Side-chain swaps in a minibinder against an Aeromicrobium DUF4423 protein

The target is a DUF4423 domain-containing protein from an unclassified Aeromicrobium, and the sequence used here may be one domain of it. Its binding site is mostly helical, with greasy patches bordered by charged side chains. All structures and binding changes described here come from computation, and none has been observed in an experiment.

Target sequence: MTEPLHDTWHARDLPVLRTTVALMDGNTRPPGYQEIAGEAHVSEDETRAALLNLHRAGLIEATISNDFEDAGVLWVTNVSREALTLSGQWPSPETIADRLLITLQELAEHGSDPVEKAKARKALDALGGFSRDLLVSVAGAAAGVAMQ

Starting minibinder, 89 residues: NAEEELKKLERDVNLFENLVDILERRVDDEADNEEIFILGAVTEEIYKYIKRKFEAAKSKSEIYYRLLRRLIDLYEELQEVIRKWRRRQ

In silico complex, binder last:
């Protein structure tokens, strides 16, 4: 998946997500936005904005205040499996599978070496015999190993 | 049947060979490190998948063992490609 040109994800939301995942892993009670901000070295206002974005994206579950003077995420109660994957800075298994296929397609069509082009075409043909679910499963296993 | 099983294993080994060769070329051409890392990791997982198919196979003929030797030799080549890439880091 190609990221937007605007880098809010890398500059703010991803650091906040990583910190949240790390705090959740420690068998502690749900972390609040103040603790997350302190550990992520991000202002409390920006942390709350990031947590709302992560909640809208379905990456976290949170307790949210509707008080006029304190609206926003209070603490995070859970993180999704996708959030665990993204906190390791790896694309989704679907994205990894697509990037593999795109790379091979580019080599087969635009490679300068005829031998490499033939190998890329043969690899694509063989991978066409894999079900989509199998290819995604292989890519997901690779993403898991890479996060370690 | 045994012949069909062995043909499927051969296609898988050929796939693995092509991926190892592509990875080596991209390492030699100094392609982007993220792309090399992802391709290498996926190639390793494809090896594990193929290895499990060999372990589950019922046909342990001479052709089976010849294909298995090819797979093992290719895995050793993969490891050499990965070591070459790591030394440049």
């Amino acid at each position: 998946m190609t990221e937007p040109l605007h880098d809010t994800w890398h500059a703010r939301d991803l650091p906040v997500l990583r910190t949240t995942v790390a705090l959740m892993d420690g068998n502690t009670r749900p972390p609040g936005y103040q603790e997350i901000a302190g550990e992520a070295h991000v202002s409390e206002d920006e942390t709350r904005a990031a947590l709302l974005n992560l909640h809208r994206a379905g990456l976290i579950e949170a307790t949210i205040s509707n008080d006029f003077e304190d609206a926003g995420v209070l603490w995070v109660t859970n993180v999704s499996r996708e959030a665990l994957t993204l906190s390791g800075q790896w694309p989704s298994p679907e994205t990894i599978a697509d990037r593999l296929l795109i790379t091979l397609q580019e080599l087969a069509e635009h490679g300068s070496d005829p031998v490499e082009k033939a190998k890329a075409r043969k690899a694509l043909d063989a991978l066409g015999g894999f079900s989509r679910d199998l290819l995604v499963s292989v890519a997901g296993a690779a993403a898991g190993v890479a996060m370690q | 049947n045994a012949e069909e099983e062995l043909k499927k294993l051969e296609r898988d080994v050929n796939l693995f060979e092509n991926l190892v060769d592509i990875l080596e070329r991209r390492v030699d051409d100094e392609a982007d490190n993220e792309e090399i890392f992802i391709l290498g990791a996926v190639t390793e997982e494809i090896y594990k998948y193929i290895k499990r198919k060999f372990e589950a196979a019922k046909s342990k003929s001479e052709i089976y063992y010849r294909l298995l030797r090819r797979l093992i030799d290719l895995y050793e080549e993969l490891q050499e490609v990965i070591r070459k890439w790591r030394r440049r880091q």

The binder meets the site with two helices. Helix 1, which includes Leu15, Ile22 and Arg25, lies along the target stretch from Asp113 to Phe130 and also reaches Leu104. Helix 2, which includes Glu34, Phe37 and Tyr49, runs from the target's Arg99 and Trp90 past Ala142 to Leu134. Each variant is built on the best design so far and compared with it.

The binder with N18L and L39V is predicted to bind more weakly than the starting design. Its Asn18, in helix 1, rests against the target's Lys119, while Leu39, in helix 2, only grazes the target's Leu100. The variant cannot be placed reliably on the target, so its contacts are unknown. Leucine may be a poor neighbour for a charged lysine, but the two swaps cannot be separated, and both are dropped.

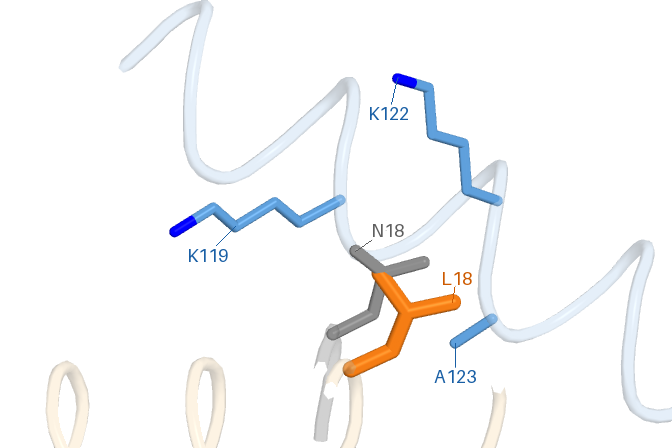
The N18L swap beside target Lys119, Lys122 and Ala123, with the old side chain gray, the new one orange and the target's residues blue. In every panel, a dashed line is a polar contact in that particular model; the description keeps to bonds found in a majority of the models.

In the N18D variant, the modelled interaction with the target is strengthened. Aspartate is about the size of asparagine but carries a negative charge. It keeps the contact with the target's Lys119, adds a salt bridge to it and also touches Lys122. Charge pairing is the likely source of the gain, and this becomes the best design so far.

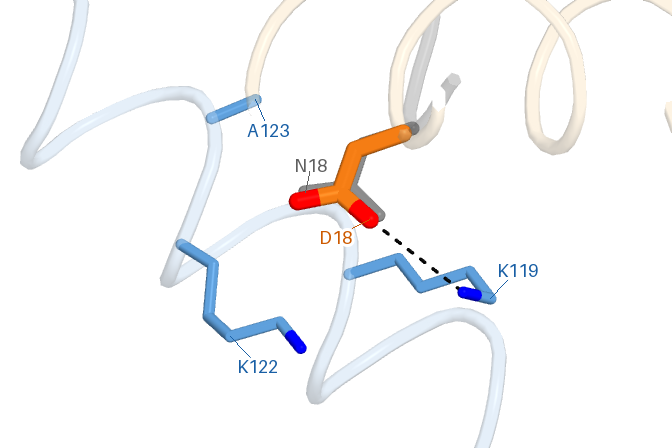
The N18D swap with target Lys119, Lys122 and Ala123.

Modelled next are D18K and I22H, which together appear to impair binding severely. No dependable pose emerges. Lysine at binder position 18 would replace a salt bridge with repulsion from the target's Lys119 and Lys122. Histidine would put a polar ring where Ile22 fits against the target's Lys119 and Ala120. Either could be responsible, and neither is kept.

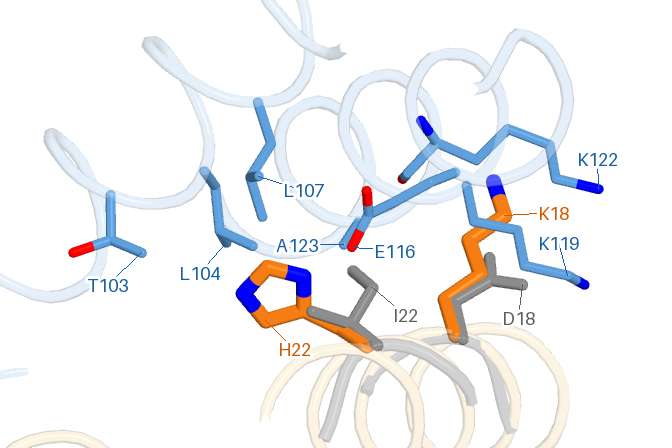
I22H and D18K laid onto the earlier design's pose, near target Leu104, Glu116, Lys119 and Lys122.

If D21K is made, binding is likely to be far poorer. The binder's Asp21 sits about a helical turn from Asp18 and also forms a salt bridge with the target's Lys119. The variant's position on the target is uncertain, but this lone charge reversal suggests that a positive side chain is unwelcome beside that lysine. Asp21 stays.

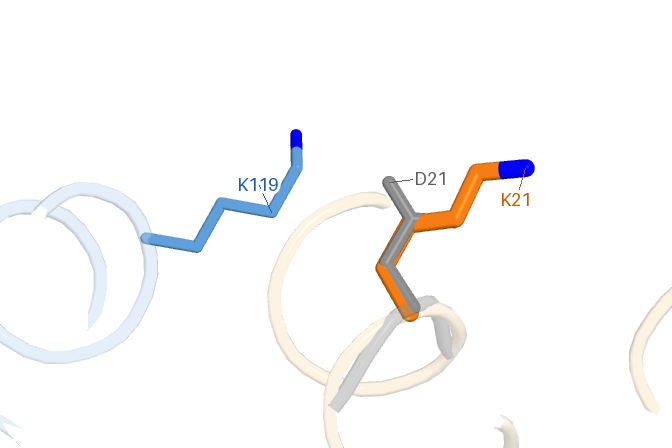
D21K laid onto the earlier design's pose, beside target Lys119.

The L15K variant, set against the best design so far, is predicted to be a much weaker binder. Leu15, in helix 1, nestles among the target's Ala123, Ala126, Leu127 and Phe130. With lysine there, the complex has no trustworthy arrangement. These nonpolar neighbours offer nothing to compensate a charge taken out of water, which probably explains the loss. The leucine is retained.

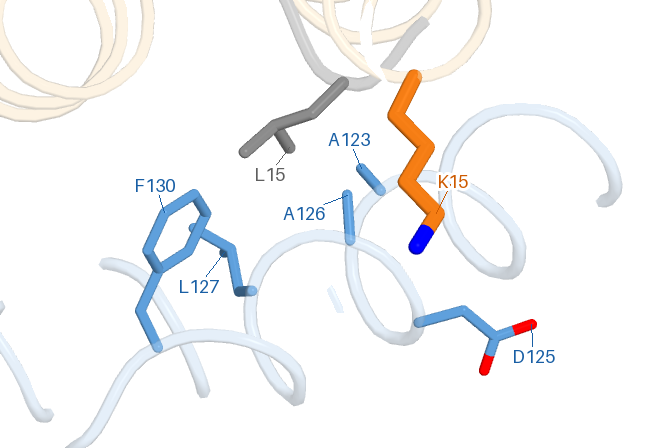
The L15K swap with target Ala123, Ala126, Leu127 and Phe130.

The binder with E35L and E45Q comes out stronger in the prediction. Both swaps are in helix 2, and neither changes partners: position 35 still lies against the target's Thr103, and position 45 against Ala141 and Ala142. Each removes a negative charge that had no salt bridge to the target, which may make these surfaces easier to bury. Their shares of the gain are unknown, and both are carried forward.

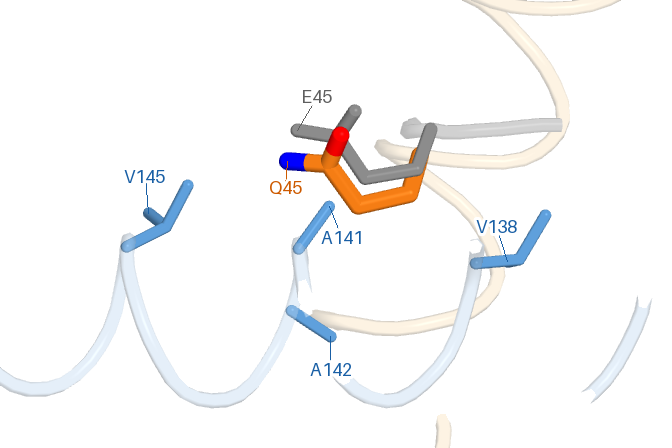
The E45Q swap with target Val138, Ala141, Ala142 and Val145.

In the variant with R26L and V42I, the computed interaction is greatly weakened. The binder's Arg26, in helix 1, lies against the target's Leu107 and forms a salt bridge with Glu116, which leucine cannot do. Val42, in helix 2, lightly brushes the target's Ile96, Leu100, Val138 and Ala142. Without a reliable pose, it is unclear whether the lost charge or the extra bulk matters more. Both swaps are discarded.

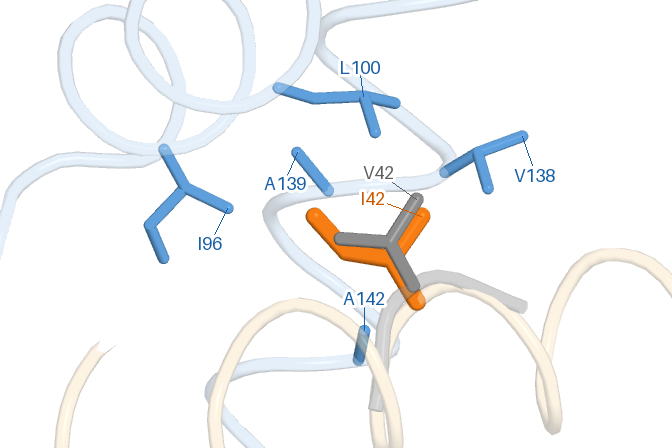
The V42I swap among target Ile96, Leu100, Val138 and Ala142.

Here the model is given L15M and D21P, and the pair appears to do serious harm to binding. Again the binder finds no convincing placement. Methionine keeps position 15 nonpolar, though it is more flexible than leucine. Proline gives up Asp21's salt bridge to the target's Lys119 and tends to break helices. That makes it the likelier culprit, but methionine is not tested alone, and neither is kept.

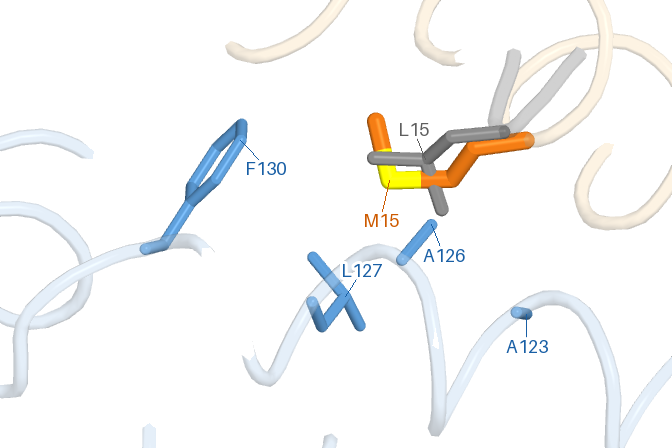
The L15M swap with target Ala123, Ala126, Leu127 and Phe130.

If R26Q is made, binding is expected to be much poorer. Glutamine is polar, but it is neutral and shorter than arginine, so it cannot reproduce the salt bridge to the target's Glu116 and may cover Leu107 less well. The variant's pose is unresolved. Because this swap comes alone, it shows that the prediction depends heavily on the binder's Arg26, which stays.

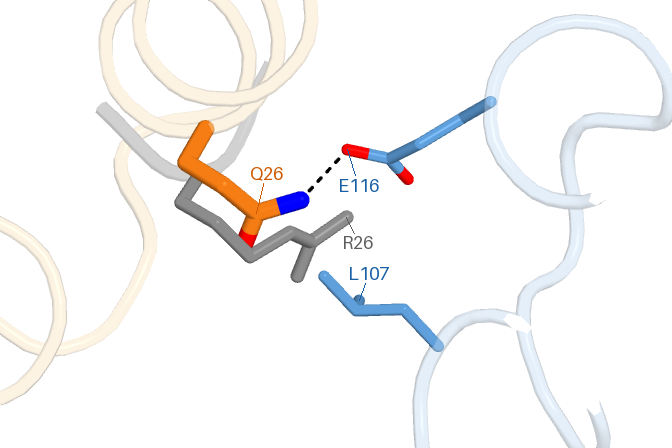
The R26Q swap with target Leu107 and Glu116.

The R25Y variant is predicted to bind more strongly than the best design so far. Arg25, in helix 1, forms a salt bridge with the target's Asp113 and leans on Val115 and Glu116. Tyrosine gives up the bridge but lies against all of these residues. Elsewhere, the binder's Phe37 loses contact with the target's Trp90. A broad ring seems to suit this surface better than a flexible charged chain, and Tyr25 is adopted.

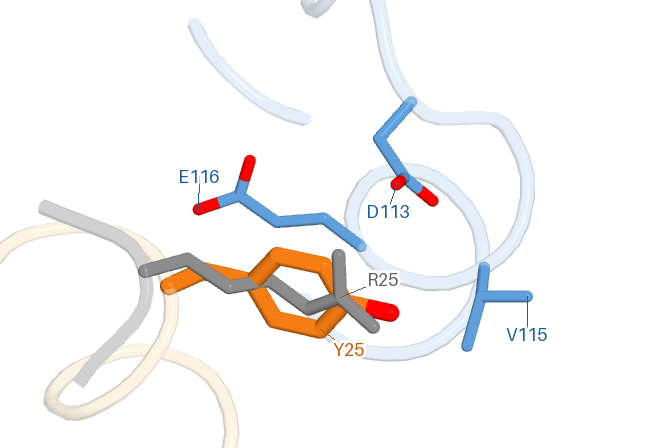
The R25Y swap with target Asp113, Val115 and Glu116.

The binder with R26K and L35K is predicted to be far weaker. Lys26 still touches the target's Leu107 but, despite its charge, makes no salt bridge to Glu116. Lys35 leaves the target's Thr103 and pairs with Glu106. The binder's Ile22 gains contact with Leu104, while its Tyr25 slips off Asp113 and Val115. The new contacts apparently do not repay the losses, though neither swap can be singled out. Both are dropped.

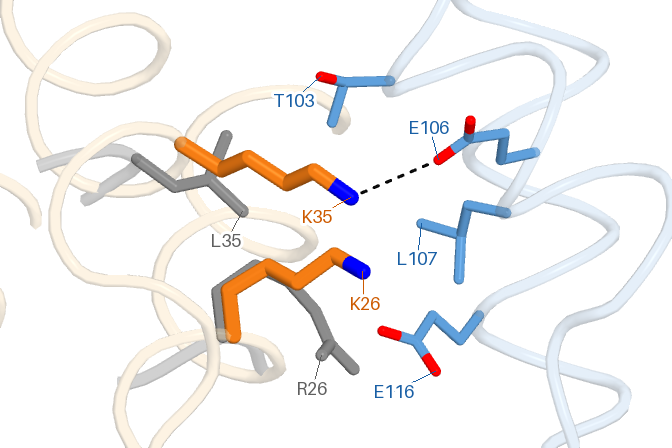
R26K and L35K with target Thr103, Glu106, Leu107 and Glu116.

In the Y25K variant, the predicted interaction is weakened. Lysine restores a salt bridge to the target's Asp113 and still touches Glu116, but it loses Val115. Arginine also made that bridge and fared less well than tyrosine, so covering this patch with a ring seems to count for more than pairing its charge. Tyr25 remains.

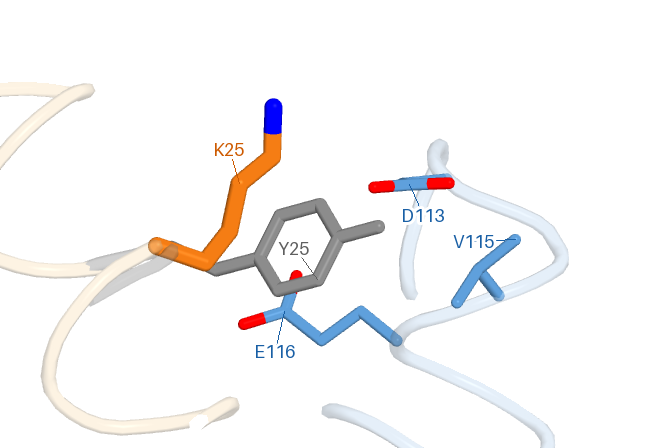
The Y25K swap with target Asp113, Val115 and Glu116.

The model next carries F37L and Y49K, which appear to impair binding sharply. Both remove aromatic rings from helix 2: Phe37 rests on the target's Ala146, and Tyr49 on Phe130 and Leu134. The variant cannot be positioned with any certainty. Leucine offers less surface, and lysine brings a charge to a greasy patch, so either may contribute. Both rings are retained.

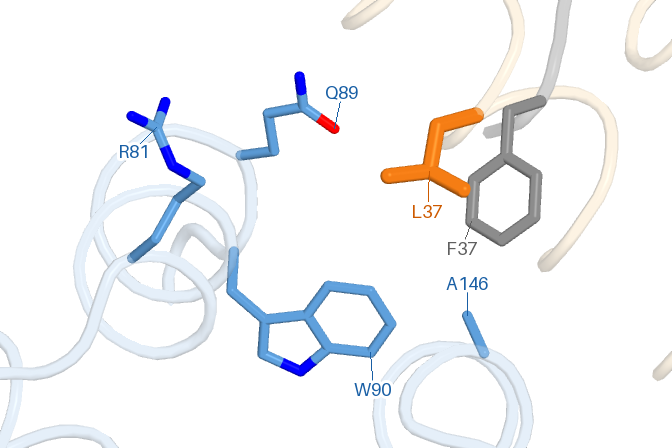
The F37L swap with target Arg81, Gln89, Trp90 and Ala146.

If Y25R and Y49F are made, binding is likely to be far poorer. Arg25 regains its salt bridge to the target's Asp113 and touches Val115 and Glu116. Phe49 keeps tyrosine's partners, Phe130 and Leu134, but the binder shifts on the target. Undoing the earlier gain at position 25 probably contributes, although the contacts do not explain so large a fall, and the role of the missing Tyr49 hydroxyl is unknown. Neither swap is kept.

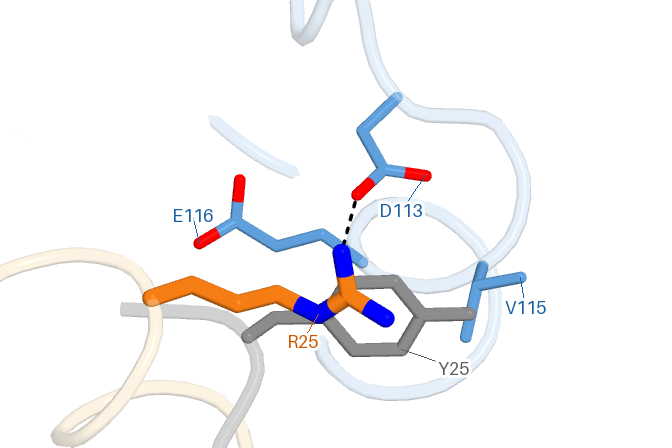
The Y25R swap with target Asp113, Val115 and Glu116.

The variant with L35Q and F37W, set against the best design so far, is a stronger binder in the model. Gln35 stays on the target's Thr103, while the larger ring of Trp37 trades Ala146 for Trp90. The binder settles into a shifted pose, in which its Ile22 reaches the target's Leu104 and its Ile38 meets Arg99 and Leu100. This broader packing may explain the gain, which belongs to the pair. Both swaps are carried forward.

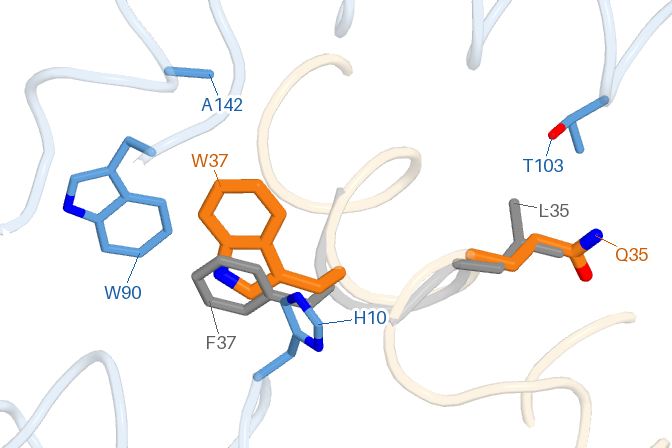
F37W and L35Q, with the old binder laid onto the new pose, near target His10, Trp90, Thr103 and Ala142.

The binder with R26I and R88D is predicted to be weaker. Ile26 makes no lasting contact with the target, giving up both Leu107 and the Glu116 salt bridge. The binder's Ile22 picks up Leu107, but its Asp18 loses the bridge to Lys119 and its Tyr25 leaves Val115. Position 88, in helix 3, has no stable contact with the target before or after, so the loss of Arg26 is the more plausible cause. Both swaps are dropped.

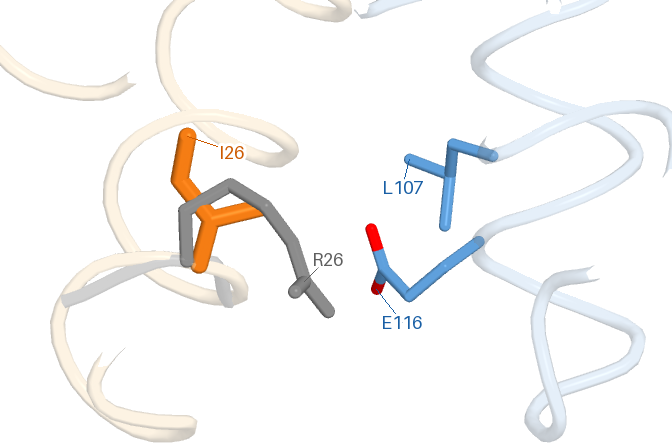
The R26I swap with target Leu107 and Glu116.

The best design overall is the one reached with L35Q and F37W. Relative to the start it carries N18D, R25Y, E35Q, F37W and E45Q. It is predicted to bind far better, and its interface is modelled with confidence.

Final sequence: NAEEELKKLERDVNLFEDLVDILEYRVDDEADNEQIWILGAVTEQIYKYIKRKFEAAKSKSEIYYRLLRRLIDLYEELQEVIRKWRRRQ

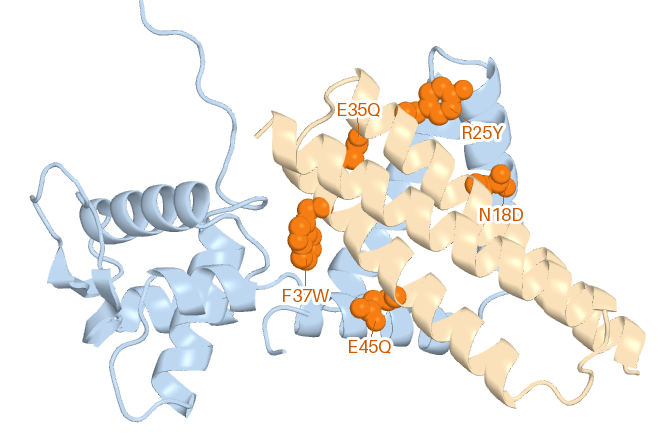
The whole final complex, with the target pale blue, the binder pale orange and the side chains that differ from the start as orange spheres.

On binder helix 1, the predictions favor nonpolar packing flanked by matched charges. Leu15 fills the patch around the target's Leu127 and Phe130, and Leu19 and Ile22 cover Leu104. Aspartates at 18 and 21 pair with the target's Lys119, with Asp18 also bridging to Lys122 in the final model. Position 26 is best left as arginine, spanning Leu107 and Glu116, since every variant that replaces it fares worse. Position 25 does better with tyrosine than with arginine or lysine, despite the nearby acids.

On helix 2, the predictions favor aromatic rings at 37 and 49, with tryptophan against the target's Trp90 and tyrosine against Phe130 and Leu134. Between them, the binder's Ile38 and Val42 meet Leu100, and Ala41 meets Ala142. Glu34 pairs with the target's Arg99, while neutral glutamines serve at 35 and 45. Most of these positions are tested only in pairs or not at all, so their preferences are less certain. The clearest things to avoid are a positive charge facing the target's Lys119, a charge in the greasy patch at binder position 15, and giving up the binder's Arg26.